# Nanobody swaps against SUMO2

The target is small ubiquitin-related modifier 2 (SUMO2).

Target sequence: MADEKPKEGVKTENNDHINLKVAGQDGSVVQFKIKRHTPLSKLMKAYCERQGLSMRQIRFRFDGQPINETDTPAQVKLHCLRKLSYVYRSQ

Starting nanobody, numbered sequentially: QVQLQESGGGLVQAGGSLRLSCKASGISKRFDLVTWYRQAPGKERELVALIYGEDVEYTVDSVKGRFTISRDNVQNTVYLEMNNLKPEDTAVYYCNAKNERLGLHYWGQGTQVTVSS

This is the structural model for those sequences.
Amino acid sequence: MADEKPKEGVKTENNDHINLKVAGQDGSVVQFKIKRHTPLSKLMKAYCERQGLSMRQIRFRFDGQPINETDTPAQVKLHCLRKLSYVYRSQ
Amino acid sequence: QVQLQESGGGLVQAGGSLRLSCKASGISKRFDLVTWYRQAPGKERELVALIYGEDVEYTVDSVKGRFTISRDNVQNTVYLEMNNLKPEDTAVYYCNAKNERLGLHYWGQGTQVTVSS
């Protein structure tokens, strides 16, 4: 028997949930638990409900890039503890 | 007519557990967003946990790791599992249910949770 530990890929765990952070304009950071295949619009709605914000008033971003409402964490390669942010719509 | 009914409250010793239920009746509508709030005497109502669909969950830091929110769509019920209860968790617990697409928004009447030391 080789003295190696079994290699178990962490991807067996990635079909359930990840924790994502949302940074507010006030410097707060709120953490949500979300399934990897869930449209990010559901996270955005939950965040707006928690914060008392309107989806019509803000846009969400990751690494400065806008997020499509139909994107999922899996599709955009979001990993646990990654941080999203928002900006107010100026128009 | 839709009604939300909270249940599962009661008196429990510190360290104990309770499971609260929020059940919609009167129609077979789904509520996308369900939020648990609590209000202790002399305090403002505060958000404790929320669930959107079966997919997004949030719990406040003061109960993180102790409270778990979940949903059973077959029974049209949302649960708040409360473990390792502390006297500061004593409050009336309310559920709030929304379906934004349909414009539905309902509150339950509340269930008392009392944690004795």
């Amino acid at each position: 028997m080789a003295d190696e530990k079994p290699k178990e890929g962490v991807k067996t765990e990635n079909n359930d949930h990840i924790n994502l952070k949302v940074a507010g304009q006030d410097g707060s950071v709120v953490q949500f638990k979300i399934k990897r295949h869930t449209p990010l619009s559901k996270l955005m709605k939950a965040y707006c409900e928690r914060q008392g914000l309107s989806m019509r008033q803000i846009r969400f971003r990751f690494d400065g890039q806008p997020i499509n409402e139909t994107d999922t964490p899996a599709q955009v390669k979001l990993h646990c503890l990654r941080k999203l942010s928002y900006v107010y719509r100026s128009q | 007519q839709v009604q939300l009914q909270e249940s599962g409250g009661g008196l429990v010793q510190a360290g104990g557990s309770l499971r609260l239920s929020c059940k919609a009746s009167g129609i077979s509508k789904r509520f996308d967003l369900v939020t648990w709030y609590r209000q202790a005497p002399g305090k403002e109502r505060e958000l404790v946990a929320l669930i959107y669909g079966e997919d997004v969950e949030y719990t406040v830091d003061s109960v993180k790791g102790r409270f778990t929110i979940s949903r059973d769509n077959v029974q049209n019920t949302v649960y708040l599992e409360m473990n390792n209860l502390k006297p500061e968790d004593t409050a009336v617990y309310y559920c709030n249910a929304k379906n934004e697409r349909l414009g539905l928004h309902y509150w339950g009447q509340g269930t008392q949770v009392t944690v004795s030391s």

Every structure and binding outcome here is computed, not measured.

## 1. D55→E and Y58→D

Problem: Judge this CDR2 variant against the starting template: does predicted binding drop?

Solution: Yes, it drops. In the template, binder D55 forms a salt bridge with target K42, while Y58 rests against target V30, F32 and R50. Lengthening the acid and removing the ring may disturb both sites, but the variant's placement is uncertain.

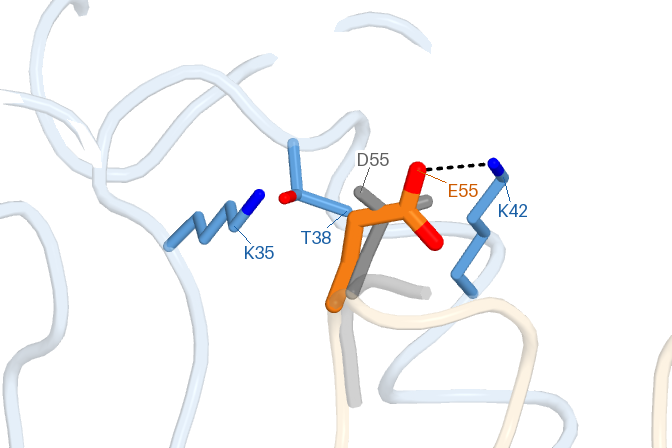
D55→E near target K35, T38 and K42, with the old side chain gray, the new one orange and target residues blue. The close-ups each come from a single predicted structure, whose polar contacts are dashed; only those that persist from model to model count as bonds in the text.

## 2. L50→Q and Y58→E

Problem: Claim: this CDR2 variant is a better predicted binder than the template. Agree or disagree?

Solution: Disagree; it is predicted to bind worse. Binder L50 and Y58 both lean on target R50. Their polar replacements offer less hydrophobic surface, a possible reason no dependable complex emerges.

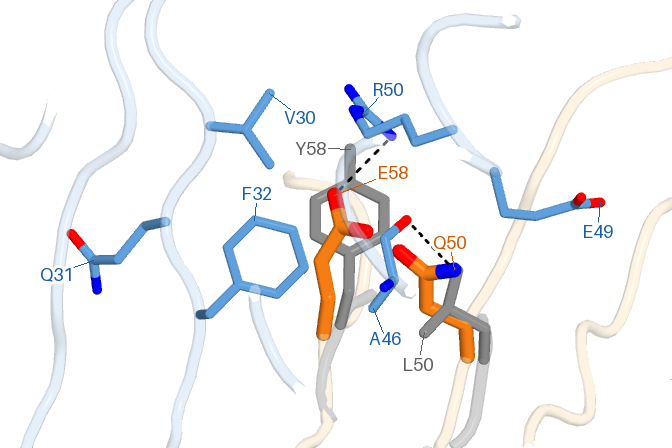
Y58→E and L50→Q near target V30, F32 and R50.

## 3. E57→L and K98→A

Problem: Is it correct to say that this variant outperforms the template in predicted binding?

Solution: Incorrect; it is on par, so the template stays. Binder L57 keeps the backbone hydrogen bond to target K33, which needs no particular side chain, and now packs against target K42 and A46. That may offset CDR3's lost salt bridge to target E49 and the contacts shed by binder L50 and D55.

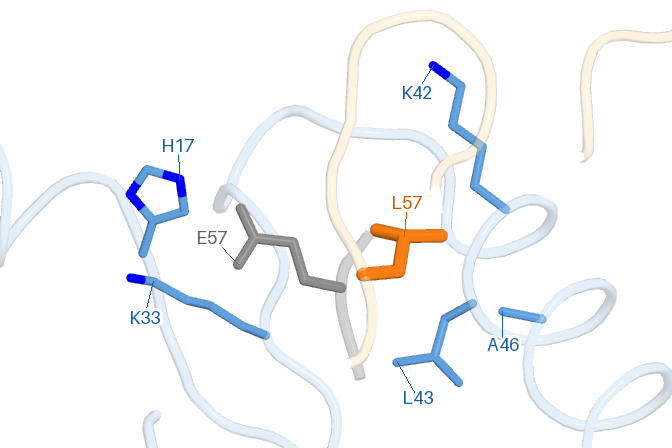
E57→L near target K33, K42 and A46.

## 4. Y52→W and Y58→K

Problem: Are these swaps likely to harm binding?

Solution: Yes, the predicted harm is large, with no reliable pose. Binder Y52, in CDR2, lies against K42 and K45 of the target helix. Tryptophan may crowd that spot, while lysine at 58 could repel target R50.

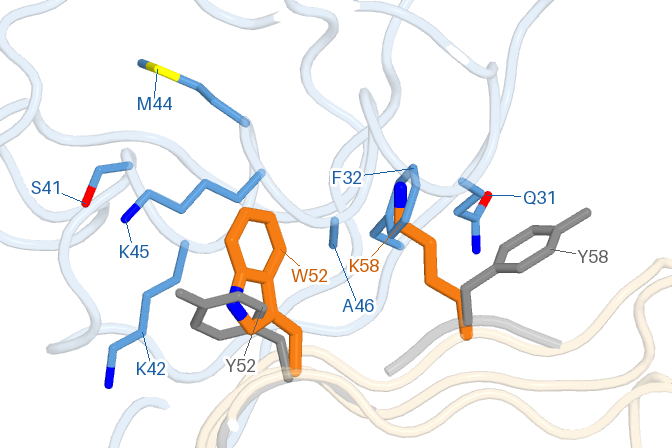
Y52→W and Y58→K, laid onto the template's pose, near target F32, K42 and K45.

## 5. Y52→R and E54→I

Problem: Might you tell me whether these CDR2 swaps weaken predicted binding?

Solution: Yes, greatly. Arginine would bring positive charge beside target K42 and K45, and isoleucine removes an acid that grazes target K35. Poorer charge matching is plausible, though the model cannot settle on a complex.

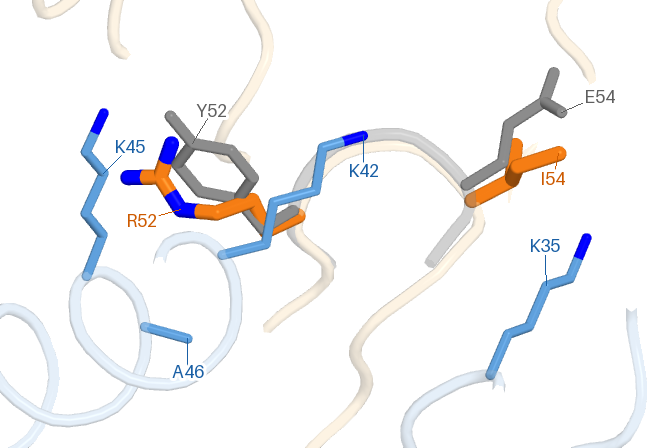
Y52→R and E54→I near target K35, K42 and K45.

## 6. L50→R and E100→T

Problem: Judge this variant: does predicted binding drop?

Solution: No, it holds steady, and the template is kept. The binder's new arginine trades packing on target R50 for a salt bridge with target E49. Binder Y52 shifts from target K42 and K45 toward A46 and E49, framework L47 leaves target R50, and CDR3 position 100 loses a faint touch on target K45. Gains and losses seem to cancel.

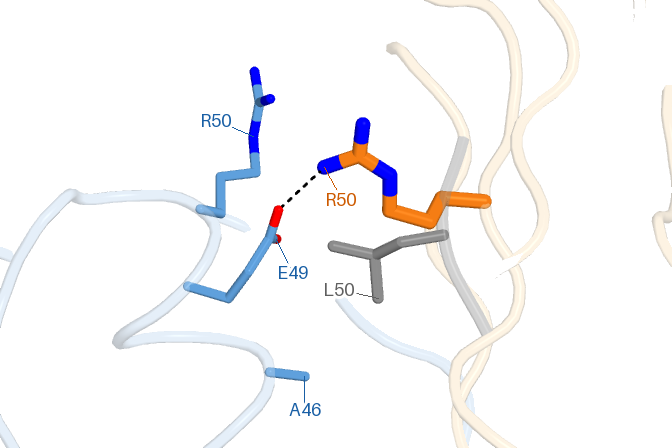
L50→R near target A46, E49 and R50.

## 7. D55→M and K98→R

Problem: Claim: this variant is expected to bind better than the template. Agree or disagree?

Solution: Disagree; it is expected to bind worse. Methionine cannot reproduce binder D55's salt bridge with target K42, whereas arginine could in principle still pair with target E49. Lacking a trustworthy pose, that explanation remains tentative.

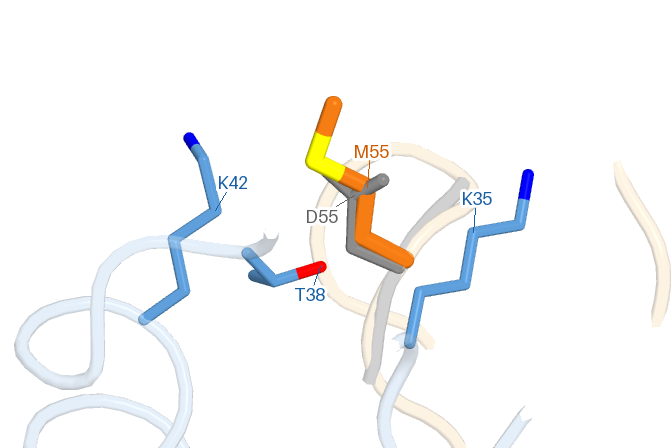
D55→M near target K35, T38 and K42.

## 8. L33→Y and E57→W

Problem: Does this variant outperform the template in predicted binding?

Solution: No, it falls far short. Binder L33, in CDR1, touches target E49, and binder E57 runs alongside target K33. Two large rings may be hard to accommodate, but the pose is too uncertain to tell.

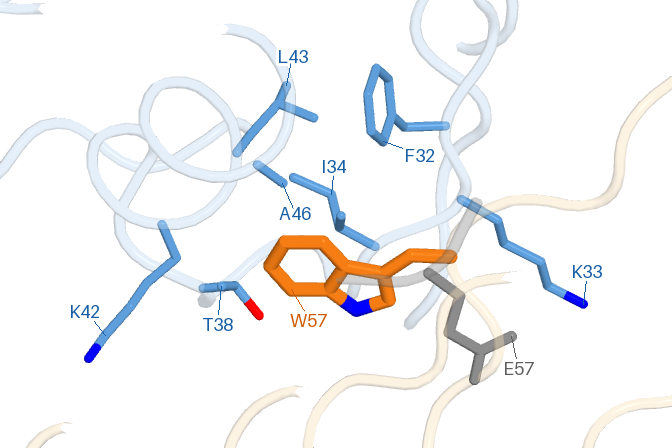
E57→W near target F32, K33 and K42.

## 9. L50→V and Y58→P

Problem: Are these swaps likely to harm binding?

Solution: Yes, severely, by prediction, and no convincing complex forms. Valine shortens the binder's reach toward target R50. Proline removes the ring covering target V30 and F32, and may distort the binder strand that pairs with the target's.

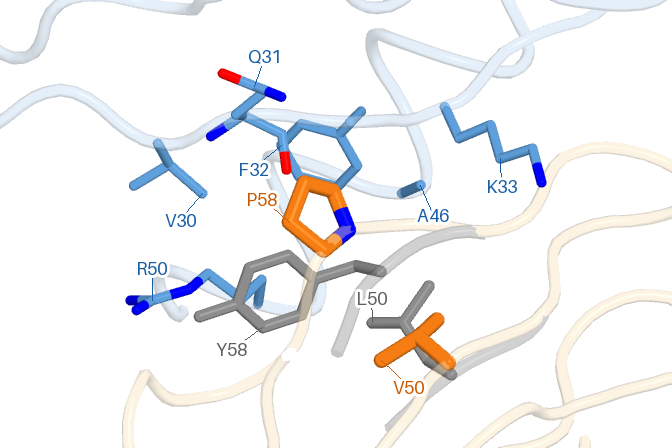
Y58→P and L50→V, laid onto the template's pose, near target V30, F32 and R50.

## 10. D55→T and Y58→F

Problem: I wonder, do these swaps make a weaker predicted binder?

Solution: Yes, a weaker one, with an unresolved pose. Threonine lacks the charge that pairs with target K42. Phenylalanine keeps a ring but lacks tyrosine's hydroxyl, the likely hydrogen-bond partner of target R50. Either loss could matter.

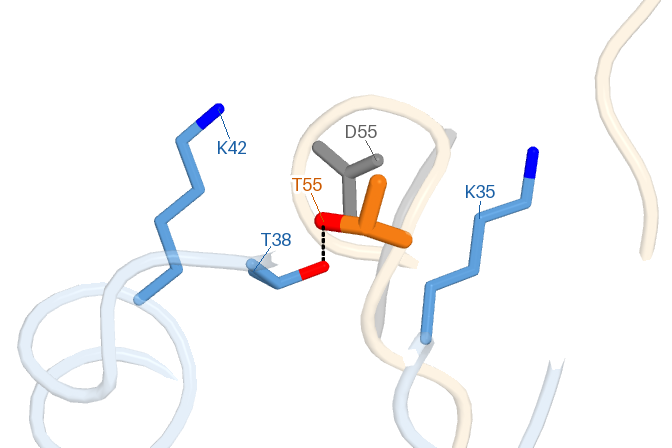
D55→T near target K35, T38 and K42.

## 11. E54→D and Y58→H

Problem: Judge this variant: does predicted binding drop?

Solution: No, it climbs, making this the new template. Binder H58 retains the packing on target V30, F32 and R50 and the hydrogen bond to R50, and adds another to target Q31's backbone. Binder D54 still only brushes target K35. The compact polar ring is the likelier contributor, though it is not tested alone.

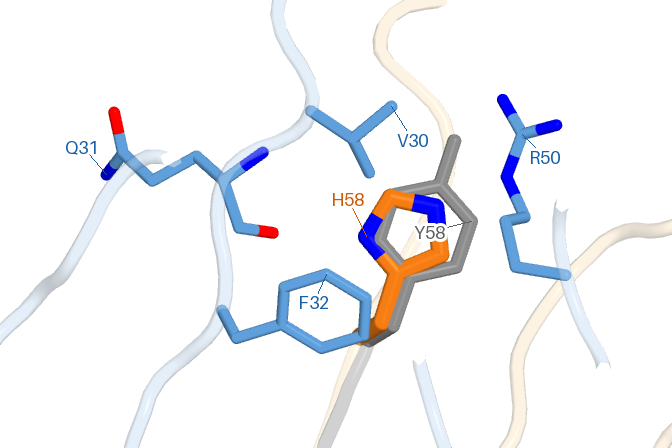
Y58→H near target V30, Q31, F32 and R50.

## 12. Y52→Q and K98→N

Problem: Claim: this variant beats the template in predicted binding. Agree or disagree?

Solution: Disagree; it is far worse and cannot be placed reliably. Glutamine offers less hydrophobic surface to the stems of target K42 and K45, and asparagine cannot form a salt bridge with target E49. Losing that bridge is tolerated in variant 3, which casts suspicion on position 52.

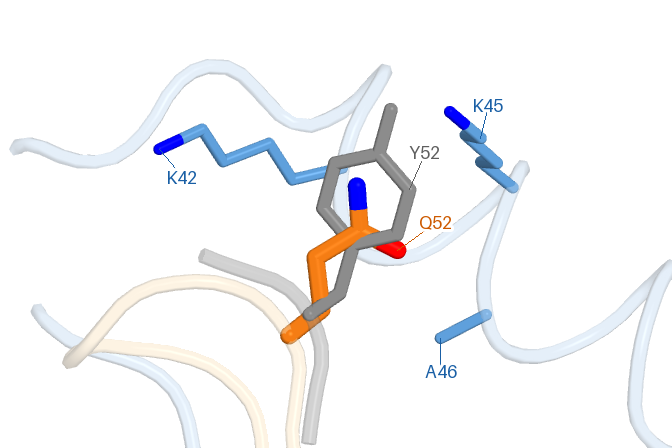
Y52→Q near target K42, K45 and A46.

## 13. L33→K and L50→H

Problem: Is it correct that this variant outperforms the template in predicted binding?

Solution: Incorrect; it underperforms badly. The two binder leucines contact target E49 and R50, respectively. Lysine might seem suited to E49, yet these polar replacements yield no credible pose, perhaps because hydrophobic packing is sacrificed.

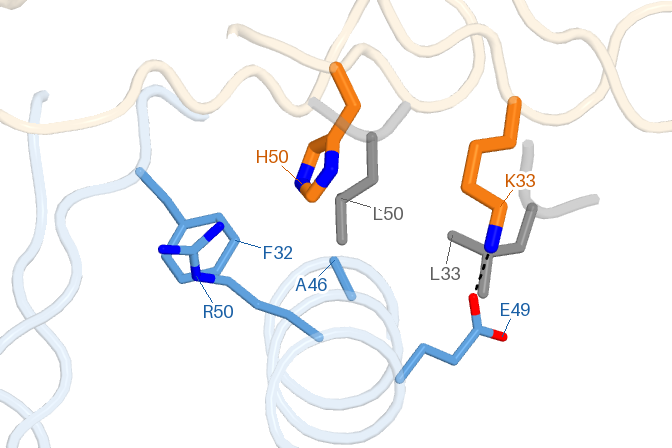
L50→H and L33→K near target A46, E49 and R50.

## 14. Y52→T and V56→T

Problem: Are these CDR2 swaps likely to harm binding?

Solution: Yes, likely harmful. Binder V56 nestles between the target's strand (F32, I34) and helix (K42, L43); the more polar threonine keeps only the strand contacts. Binder T52 scarcely reaches the helix, and D55 loses its backbone bond to target K35. New contacts from binder Y37 and D54 apparently cannot compensate.

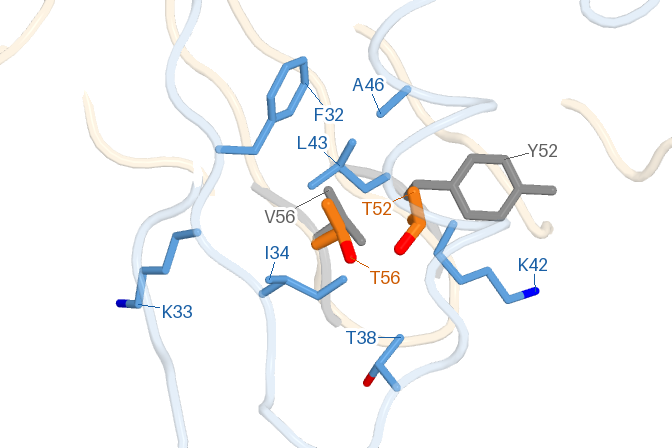
V56→T and Y52→T near target F32, I34, K42 and L43.

## 15. R30→E and G53→N

Problem: Could you tell me whether these swaps weaken predicted binding?

Solution: Not weaker; stronger, in fact, and both enter the template. Binder position 30, in CDR1, makes no lasting contact before or after, and N53, in CDR2, only skims target K42. However, binder D54 gains a salt bridge with target K35. A subtly reshaped loop, or a more negative binder facing this lysine-rich surface, may be responsible.

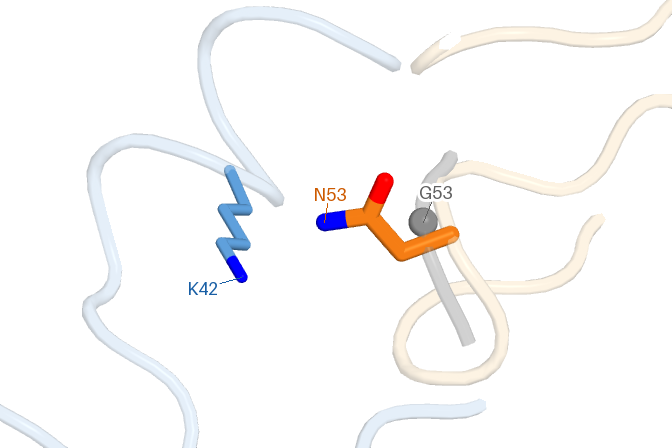
G53→N near target K42.

## 16. D55→Q and H58→W

Problem: Judge this variant: does predicted binding drop?

Solution: Yes, it drops. Binder Q55 keeps the backbone bond to target K35 but loses the salt bridges to K35 and K42. Binder W58 still covers target V30, F32 and R50, without either of histidine's hydrogen bonds. Packing alone seems insufficient here.

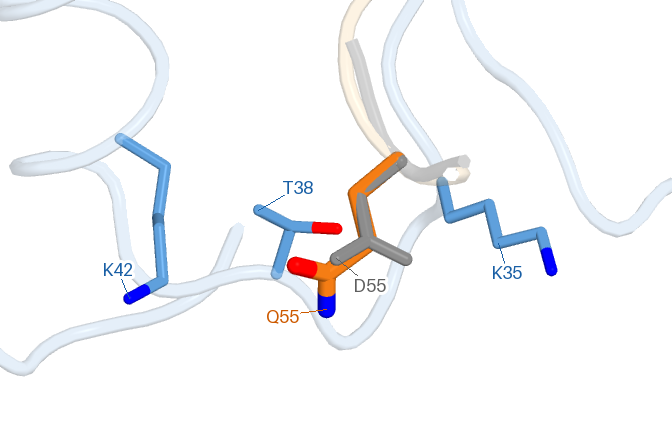
D55→Q near target K35, T38 and K42.

## 17. L33→I and Y52→L

Problem: Claim: this variant is a better predicted binder than the template. Agree or disagree?

Solution: Agree, and it becomes the template. Binder I33 adds target K45 to its E49 contact, and L52 adds target A46 to K42 and K45. Binder D32 gains a salt bridge with target K45. These aliphatic side chains seem to fit the helix better, although binder L50 leaves target R50 and binder E100 approaches the like-charged target E49.

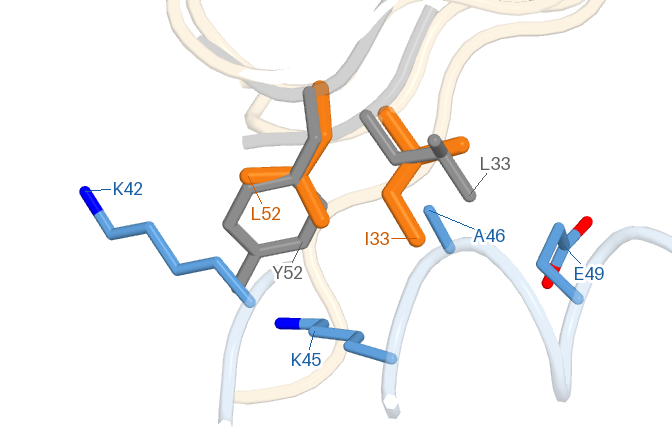
Y52→L and L33→I near target K42, K45, A46 and E49.

## 18. I33→Q and L50→F

Problem: Does this variant outperform the template in predicted binding?

Solution: No, it underperforms. Binder Q33 loses target K45, while position 50 exchanges target E49 for R50, keeping A46. Binder V56 and H58 also lose target L43 and V30, respectively, suggesting that the bulkier ring may unseat its neighbors.

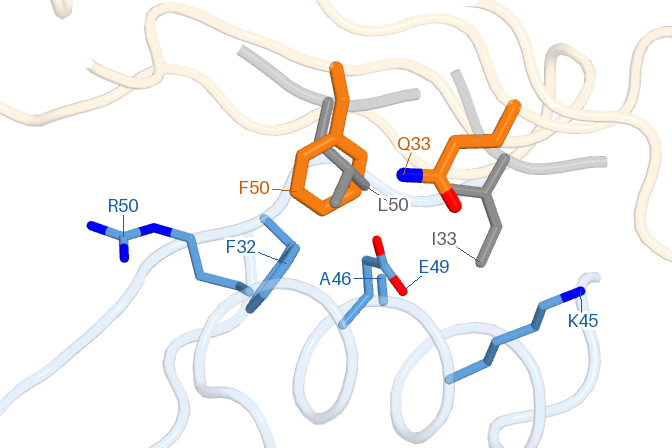
L50→F and I33→Q near target K45, A46, E49 and R50.

## 19. L52→T and K98→F

Problem: Are these swaps likely to harm binding?

Solution: Yes, harm is predicted, and the template stands. Binder T52 merely grazes target A46, and F98 gives up the salt bridge to target E49. Binder D32 and I33 lose target K45, and L47 loses target R50. New bridges from binder D54 to target K42 and binder E100 to target K45 apparently cannot replace this hold on the helix.

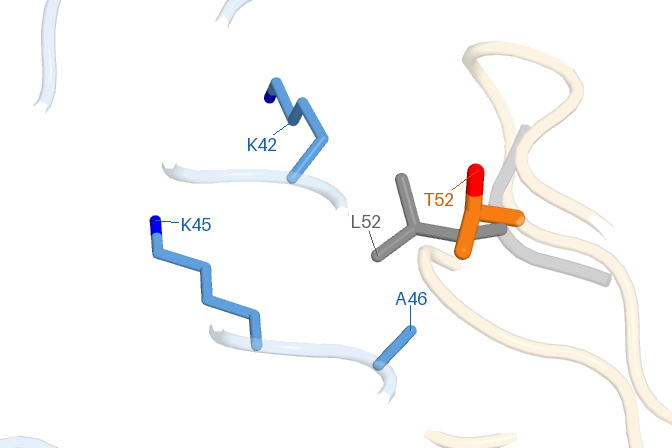
L52→T near target K42, K45 and A46.

## What the predictions favor

The best design is variant 17, carrying R30→E, L33→I, Y52→L, G53→N, E54→D and Y58→H. Its interface is confidently modelled, and its predicted binding far exceeds the starting nanobody's.

Final sequence: QVQLQESGGGLVQAGGSLRLSCKASGISKEFDIVTWYRQAPGKERELVALILNDDVEHTVDSVKGRFTISRDNVQNTVYLEMNNLKPEDTAVYYCNAKNERLGLHYWGQGTQVTVSS

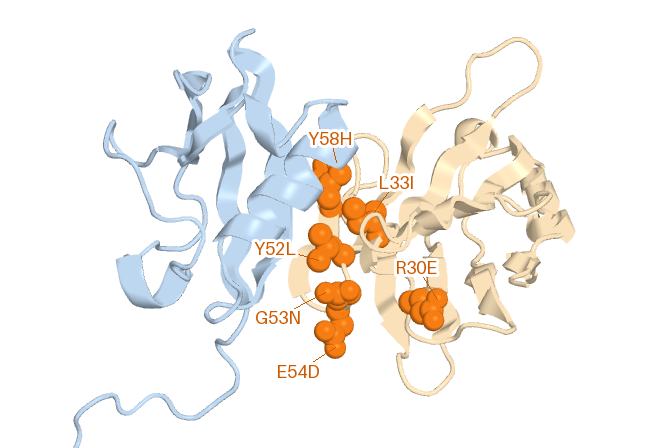
The final complex, with the target pale blue, the binder pale orange and side chains that differ from the start as orange spheres.

Swaps come in pairs, so individual preferences are inferences. CDR2 carries most of the interface, with the backbone of binder positions 55 and 57 bonding to target K35 and K33. The predictions favor hydrophobic valine at 56, between the target's strand and helix, and histidine at 58, which both packs and hydrogen-bonds. Against the helix, they favor medium aliphatic side chains: binder I33, L50 and L52, though arginine at 50 is tolerated. Aspartates at binder 32, 54 and 55 complement target K45, K35 and K42, while binder K98 supplies an apparently less essential bridge to target E49.

The predictions argue against replacing binder D55, making 52 or 56 polar, putting tryptophan at 52 or 57, tyrosine at 33 or phenylalanine at 50, and giving 58 a charged side chain, proline or a ring that cannot keep its hydrogen bonds.